# Antibody mutations against the bacterial S23 ribosomal protein

Target, S23 ribosomal protein: MVLVKNWTDLNAWQKAHQLVIHIYKITKTYPKDELYALISQMRRASVSVAANITEGFHRETKKDRLHFYTMALTSLEEVKYYLILSKDLEYLDIKKAREIYSLTNEVGKLLRRWIQSQK

Starting antibody Fv, with VH and VL each numbered sequentially: VH: QVQLVQSGAEVKKPGASVKVSCKASGYTFTMYEMHWVRQAPGQGLEWMGYIDPGDGSTKYAQNFQDRVTMTRDTSISTAYMELSRLRSDDTAVYYCARLLNNYSPATFFAYWGQGTTVTVSS VL: DIVMSQSPSSLSASVGDRVTITCKSSQSIYNSLNKTNLLAWYQQKPGKSPKLLIYWASILNSGVPDRFSGSGSGTDFTLTISSLQPEDFATYYCQQDYSPVTFGQGTKLEIK

Co-folded model of the target and the binder:
Amino acid sequence: MVLVKNWTDLNAWQKAHQLVIHIYKITKTYPKDELYALISQMRRASVSVAANITEGFHRETKKDRLHFYTMALTSLEEVKYYLILSKDLEYLDIKKAREIYSLTNEVGKLLRRWIQSQK
Amino acid sequence: QVQLVQSGAEVKKPGASVKVSCKASGYTFTMYEMHWVRQAPGQGLEWMGYIDPGDGSTKYAQNFQDRVTMTRDTSISTAYMELSRLRSDDTAVYYCARLLNNYSPATFFAYWGQGTTVTVSS
Amino acid sequence: DIVMSQSPSSLSASVGDRVTITCKSSQSIYNSLNKTNLLAWYQQKPGKSPKLLIYWASILNSGVPDRFSGSGSGTDFTLTISSLQPEDFATYYCQQDYSPVTFGQGTKLEIK
């Protein structure tokens, strides 16, 4: 059996970290007047996905762990919305938007599999 | 106990198709990818791709991309691999395989079906 | 695709011998996020399905005798059987998962 010793051993976390990197890369090309608006919000939401997985991993009770993992899933839905908005505002082309949206779906799938393994 | 039971041996002619089944038991079928690996006589192992039974999504190895179709029937916990336009060098034992777990990085096949021999000869 | 090259292709050894088999990848298969090498070793006996022995280069799978061990990092990996037993007659395969899965060509171990 694979022994999970740290959050860095989780598929969900590794994929969430990749999502964060992609969000930072694509938002570098957004209009500068979005710096404290859409750019800020997208980066915060994406970091929250990975950070809440990390926080949940260290919680002692199943209830607390699930609470943080649920917040990670909620932040992930927020990122999905921002990708749709970015496409509709023409800040992000549809091909790249679909690529990163698929990555968000993968993060969610992996996190739910981890949650189920902990029941 | 995790168990993968495959369909029986097949003899096919070049140009035909073969569909191999893999019935899973002892775990939640929709929660683990099902991978397919083949082995030609006297040869090594060759990964063909996988299906995610939860949503039906697939990923195929490049060499099989245009000839392989992987499907599943969740009501009977069964995965299928179909290979079309068979050639004599498709003669092999075909295995289904499941990962050790579904939450750690890396594909490590802890559970294997018994194998299905497919012979392609004219 | 990452090419996995095993050596030797075959070898013969006696019961009780220490056996080493090597596997070399065409590029690094190290996962820096969790500090693991994405390499597995399998044993396959004639007419049987492969059996997972070792994953992440050095972690022994449940139920595998401790005479088996794995080592290495980056591109160079070794499977060792510390005291060969009659049931260890088999072909051994390495496998990487850093990119699309590929296997080594196999090493056939014959017991004299």
């Amino acid at each position: 059996m694979v022994l999970v010793k740290n959050w860095t051993d989780l598929n969900a976390w590794q994929k969430a970290h990749q999502l964060v990197i992609h969000i930072y890369k694509i938002t570098k090309t957004y209009p500068k007047d979005e710096l404290y608006a859409l750019i800020s919000q997208m980066r915060r939401a994406s970091v929250s996905v990975a950070a809440n997985i990390t926080e949940g991993f260290h919680r002692e009770t199943k209830k607390d762990r699930l609470h943080f993992y649920t917040m990670a899933l909620t932040s992930l839905e927020e990122v999905k919305y921002y990708l749709i908005l970015s496409k509709d505002l023409e800040y992000l082309d549809i091909k790249k938007a679909r690529e990163i949206y698929s990555l968000t779906n993968e993060v969610g799938k992996l996190l739910r599999r981890w949650i189920q393994s902990q029941k | 106990q995790v168990q993968l039971v495959q369909s029986g041996a097949e003899v096919k002619k070049p140009g035909a198709s073969v569909k191999v089944s893999c019935k899973a038991s002892g775990y939640t079928f929709t929660m683990y990818e099902m991978h397919w690996v083949r082995q030609a006589p006297g040869q090594g192992l060759e990964w063909m791709g996988y299906i995610d039974p939860g949503d039906g999504s697939t990923k195929y190895a490049q060499n099989f991309q245009d000839r392989v179709t992987m499907t599943r029937d969740t009501s009977i916990s069964t995965a299928y691999m179909e290979l079309s336009r068979l050639r004599s060098d498709d003669t092999a034992v075909y295995y289904c395989a499941r990962l050790l777990n579904n939450y750690s990085p890396a594909t490590f096949f802890a559970y294997w079906g018994q194998g299905t021999t497919v012979t392609v000869s004219s | 695709d990452i090419v996995m090259s095993q050596s030797p292709s075959s070898l013969s050894a006696s019961v009780g011998d220490r056996v080493t088999i090597t596997c070399k990848s065409s590029q690094s298969i190290y996962n820096s996020l969790n500090k693991t090498n994405l390499l597995a070793w399998y044993q396959q006996k004639p007419g049987k399905s492969p059996k997972l022995l070792i994953y992440w280069a050095s972690i022994l799978n449940s139920g595998v005798p401790d005479r088996f061990s794995g080592s290495g990092s980056g591109t160079d990996f070794t499977l060792t059987i510390s005291s060969l037993q009659p049931e260890d007659f088999a072909t051994y395969y390495c496998q990487q998962d850093y990119s699309p899965v590929t296997f080594g060509q196999g090493t056939k171990l014959e017991i004299k």

All structures and outcomes here come from computational prediction, not laboratory measurement.

## Trial 1: VL L38Y

Leu38, in CDR-L1, has no steady contact with the target. With L38Y, the binder is predicted to bind far more loosely than the start. No reliable pose emerges, so contacts cannot explain the drop.

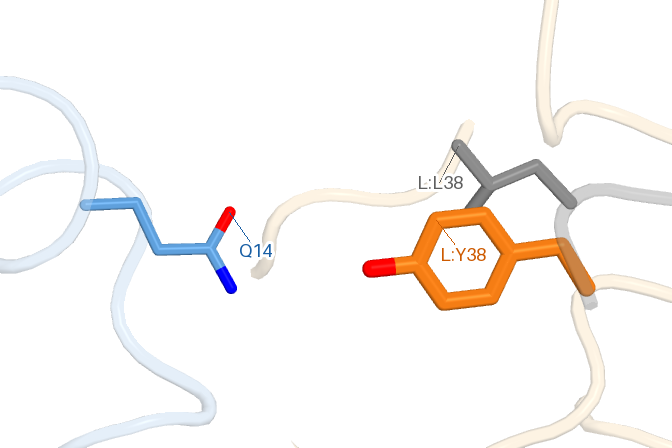
VL L38Y near target Gln14, with the old side chain gray, the new one orange and the target blue. The close-ups each come from a single predicted structure, whose polar contacts are dashed; the text counts only contacts that most of the models share.

## Trial 2: VL L33Y

Leu33, also in CDR-L1, rests against target Trp13 and Gln14. In the presence of L33Y, predicted binding appears greatly diminished. The complex is uncertain, but tyrosine may be too bulky for this spot on the target helix.

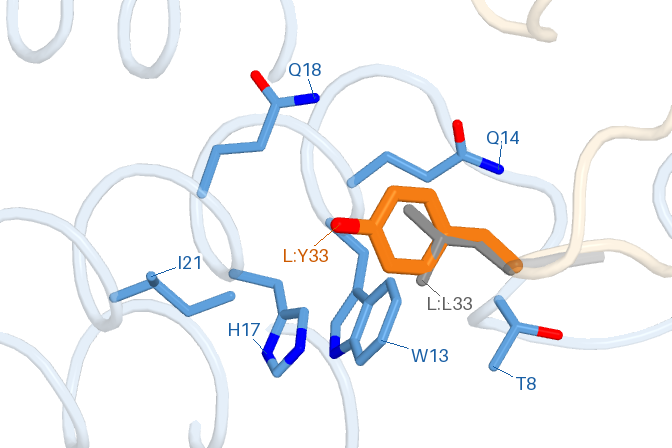
VL L33Y beside target Trp13, Gln14 and His17.

## Trial 3: VL L33N

The same leucine against target Trp13 and Gln14 becomes a polar asparagine. If L33N is made, the binder is expected to bind far worse. Again there is no dependable pose. Both replacements add polarity and change shape, suggesting that target Trp13 prefers a compact, nonpolar neighbor.

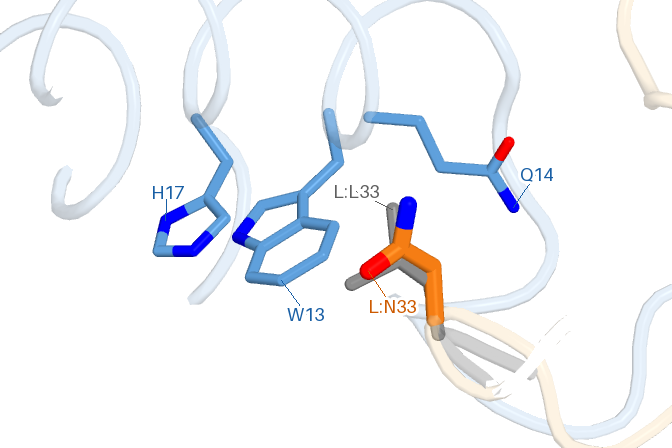
VL L33N with target Trp13, Gln14 and His17.

## Trial 4: VL T36R

Thr36 in CDR-L1 makes no lasting target contact. With T36R, the binder is predicted to bind more tightly, and this variant becomes the running best. Arg36 lies against target Asp9 and forms a salt bridge with it. The long, positive side chain probably reaches a charge that threonine cannot.

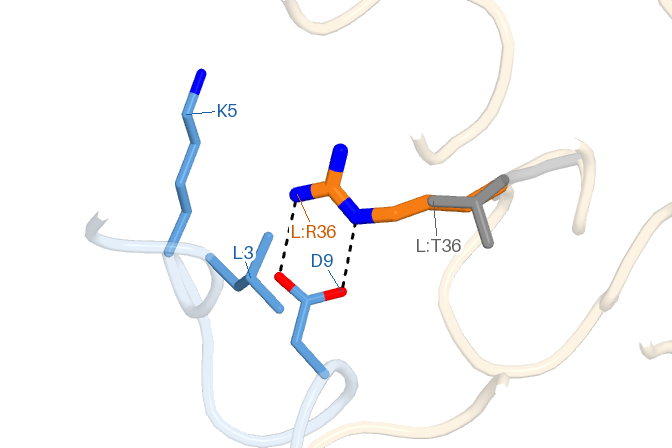
VL T36R near target Leu3, Lys5 and Asp9.

## Trial 5: VL N34D

Asn34 in CDR-L1 touches target Thr8 and Asp9, hydrogen bonding to the latter. In the presence of N34D, modelled binding appears sharply diminished. No trustworthy pose results. Aspartate lacks asparagine's donor amide, and its negative charge probably repels target Asp9.

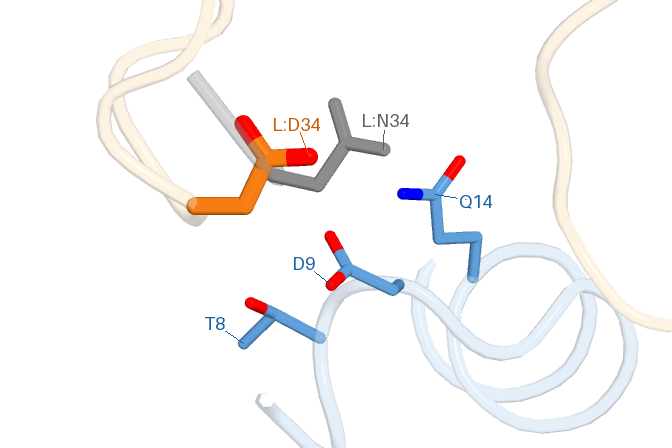
VL N34D beside target Thr8, Asp9 and Gln14.

## Trial 6: VL N34L

Leucine now replaces the asparagine that meets target Thr8 and Asp9. If N34L is made, the binder is predicted to bind much worse. Leu34 still touches target Asp9 but loses the hydrogen bond and the Thr8 contact, while VL Asn31 loses its bond to target Gln14. Both substitutions point to a need for a hydrogen bond donor here.

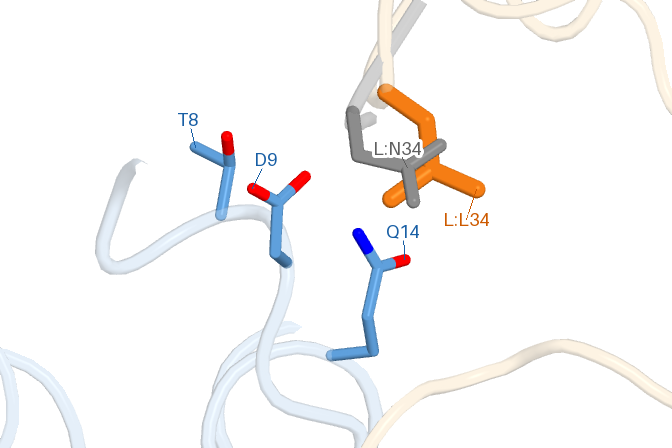
VL N34L with target Thr8, Asp9 and Gln14.

## Trial 7: VH N102D

Asn102 in CDR-H3 leans on target Arg113. With N102D, computed binding is far looser. Yet Asp102 forms a salt bridge with target Arg113, and its backbone bonds to target Asn11. These contacts do not explain the loss, a reminder that an added salt bridge need not improve a design.

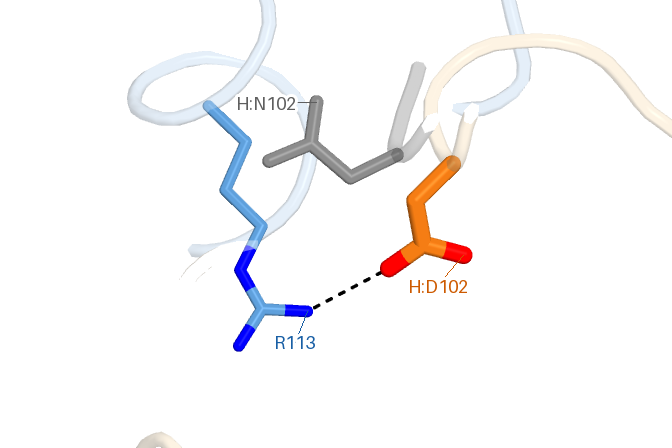
VH N102D next to target Arg113.

## Trial 8: VL R36Y

Arg36 holds the salt bridge from CDR-L1 to target Asp9. In the presence of R36Y, predicted binding appears much weaker. The binder cannot be placed with confidence. A neutral ring cannot pair charges with aspartate, which likely accounts for part of the loss.

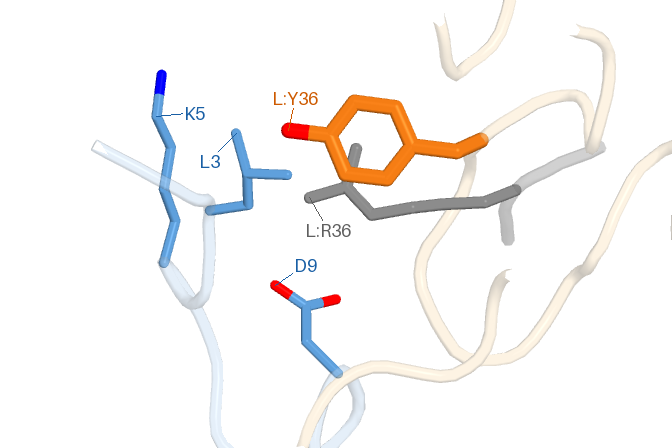
VL R36Y near target Leu3, Lys5 and Asp9.

## Trial 9: VH N101F + VH N102K + VL R36N

In the running best, VH Asn101 has no stable target contact, VH Asn102 touches target Arg113, and VL Arg36 pairs with target Asp9. If all three mutations are made, the binder is expected to bind far worse. The pose is unresolved. The new lysine may repel target Arg113, and VL Asn36 cannot form a salt bridge, but no single mutation can be blamed.

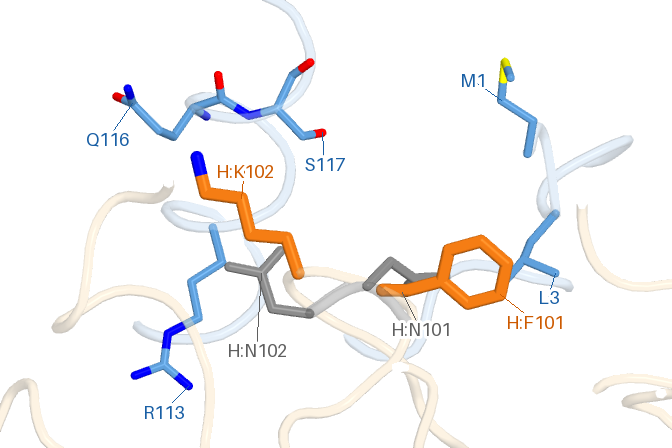
VH N101F + N102K laid onto the earlier design's pose, near target Met1, Leu3 and Arg113.

## Trial 10: VH N102D + VH S104T + VL N34L

VH Ser104, in CDR-H3, bonds through its backbone to target Asn11. VH Asn102 meets target Arg113, and VL Asn34 meets target Thr8 and Asp9. With this combination, the binder is predicted to bind far more loosely. It has no reliable pose. N102D and N34L each hurt alone, so the result says little about S104T.

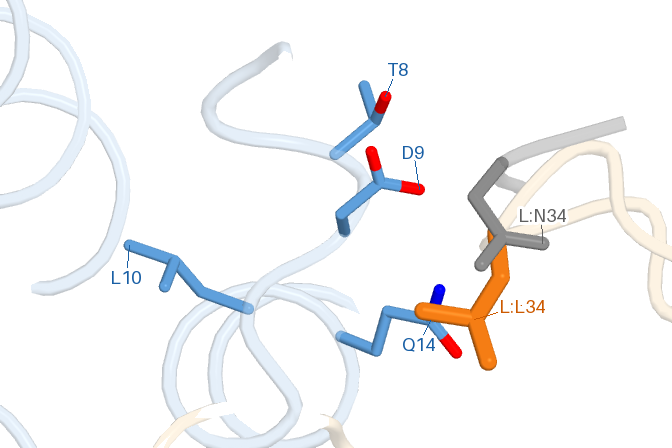
VL N34L laid onto the earlier design's pose, beside target Thr8 and Asp9.

## Trial 11: VH N102D + VH S104T + VL R36T

The same two VH residues, contacting target Arg113 and Asn11, change together with the arginine that pairs with target Asp9. In their mutated form, modelled binding appears greatly diminished. VH Asp102 bridges to target Arg113, and both new VH residues bond through their backbones to target Asn11. However, VL Thr36 leaves target Asp9, and VH Pro105 loses contact with target Asn11. N102D and the missing arginine probably both contribute.

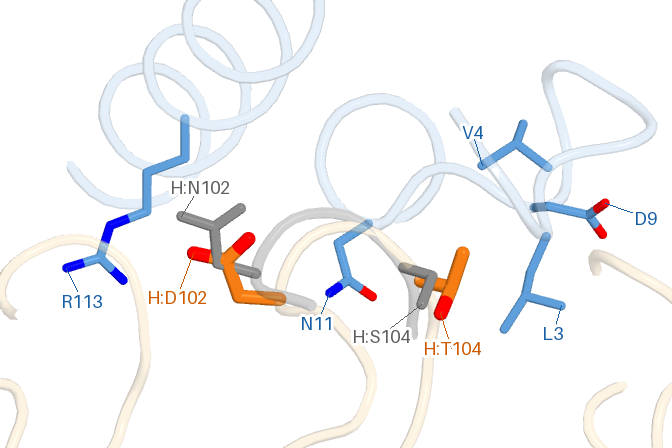
VH N102D + S104T with target Asp9, Asn11 and Arg113.

## Trial 12: VH S104T

Ser104, with its backbone bond to target Asn11, now changes alone. If S104T is made, the binder is predicted to bind better, so it joins VL T36R in the running best. Thr104 only grazes target Val2, Val4, Asp9 and Asn11, and VH Pro105 loses contact with target Asp9. The contacts leave the gain unexplained, though threonine's branched side chain might steady the loop.

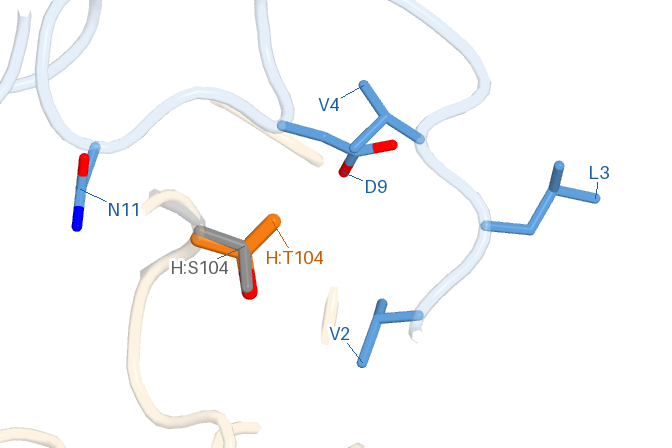
VH S104T among target Val2, Val4, Asp9 and Asn11.

## Trial 13: VH D52I

Asp52 in CDR-H2 forms salt bridges with target Lys109 and Arg113. With D52I, the binder is expected to bind far more loosely. No convincing complex emerges, plausibly because a hydrocarbon side chain offers nothing to this positively charged stretch of helix.

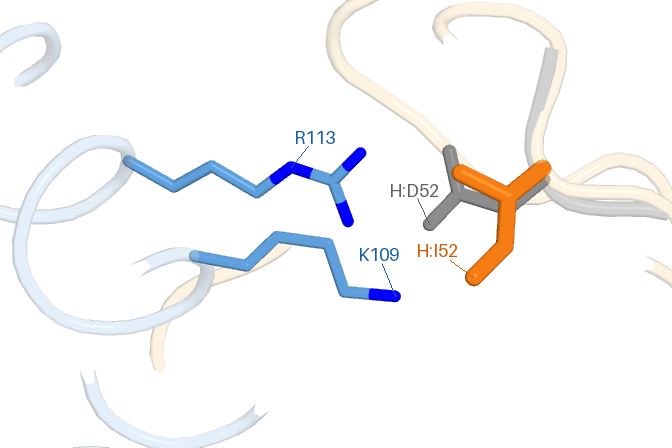
VH D52I laid onto the earlier design's pose, facing target Lys109 and Arg113.

## Trial 14: VL P100G

Pro100 in CDR-L3 has no consistent contact with the target. In the presence of P100G, predicted binding appears essentially unaffected, and the running best keeps proline. Glycine makes no steady contact either, which may be why the swap is tolerated.

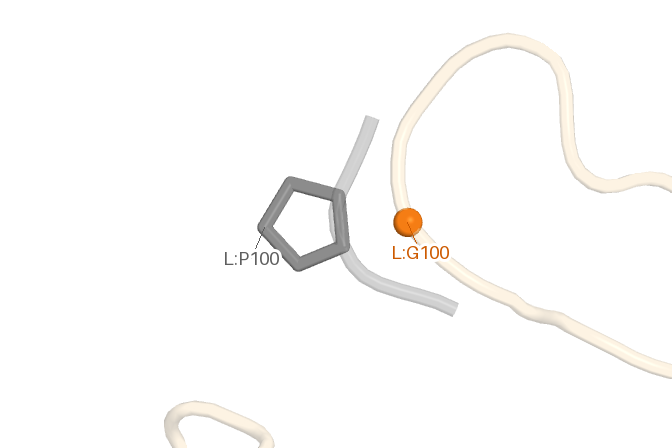
VL P100G, with no target residue close enough to draw.

## Trial 15: VH T104V + VL N31D + VL R36K

VH Thr104 brushes the target, VL Asn31 in CDR-L1 hydrogen bonds to target Gln14, and VL Arg36 pairs with target Asp9. If these mutations are made, the binder is predicted to bind much worse.

VH Val104 rests on target Asp9, but VL Asp31 loses its contact, VL Lys36 scarcely reaches target Asp9, and VL Asn34 lets go of target Thr8 and Asp9. Elsewhere, VH Tyr103 gains a bond to the backbone of target Val2, and VH Asp55 pairs with target Lys109 while approaching the like-charged target Glu106. The weakened CDR-L1 grip probably outweighs the new contacts, though the mutations' effects cannot be separated.

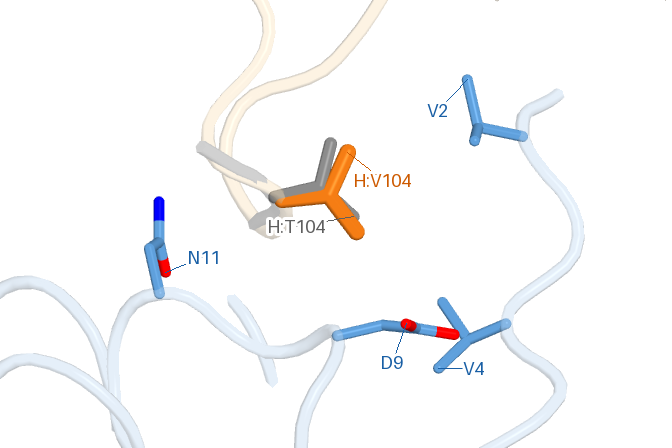
VH T104V among target Val2, Val4, Asp9 and Asn11.

## Trial 16: VL L38Y + VL D97S + VL P100G

Leu38 in CDR-L1, and Asp97 and Pro100 in CDR-L3, all lack steady target contacts. With this trio of mutations, the binder is predicted to bind more tightly and becomes the running best.

VL Tyr38 hydrogen bonds to target Gln14, which loses its contacts with VL Asn31 and Leu33. VL Ser97 and Gly100 do not engage the target. Meanwhile, VH Asp55 gains a salt bridge with target Lys109, the VL Leu33 backbone bonds to target Thr8, and VL Arg36 bonds to the backbone of target Val2.

L38Y alone fares badly on the starting design, so context seems to matter. The CDR-L3 mutations may make room for the ring, or the mutations already carried forward may help position it. No variant isolates the cause.

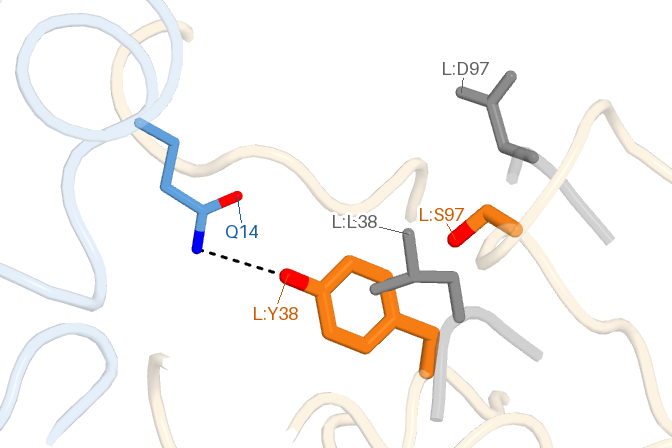
VL L38Y + D97S near target Gln14.

## The resulting design

The best design overall carries VH S104T and VL T36R + L38Y + D97S + P100G. It is predicted to bind far better than the start, with a confidently modelled interface.

Its sequence: VH: QVQLVQSGAEVKKPGASVKVSCKASGYTFTMYEMHWVRQAPGQGLEWMGYIDPGDGSTKYAQNFQDRVTMTRDTSISTAYMELSRLRSDDTAVYYCARLLNNYTPATFFAYWGQGTTVTVSS VL: DIVMSQSPSSLSASVGDRVTITCKSSQSIYNSLNKRNYLAWYQQKPGKSPKLLIYWASILNSGVPDRFSGSGSGTDFTLTISSLQPEDFATYYCQQSYSGVTFGQGTKLEIK

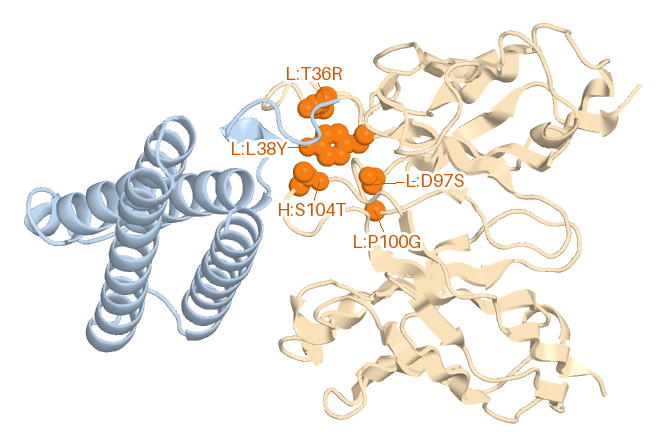
The final complex, with the target pale blue, the binder pale orange and side chains that differ from the start as orange spheres.

## What this target wants from a binder

Around target Asp9, the predictions favor arginine at VL 36 for a salt bridge and asparagine at VL 34 for a hydrogen bond. They favor a nonpolar leucine at VL 33 against target Trp13. Tyrosine at VL 38 can bond to target Gln14, but is favored only alongside the other final mutations.

Target Lys109 and Arg113 call for an acidic residue at VH 52, supported at Lys109 by VH Asp55. In CDR-H3, the predictions prefer neutral asparagine at VH 102 and threonine at VH 104. VH Tyr103 nestles against target Leu3, Val4, Trp114 and Ser117, although no trial tests it.

The predictions argue against aspartate at VL 34 or VH 102, leucine at VL 34, tyrosine or asparagine at VL 33, and removing the charge at VL 36 or VH 52.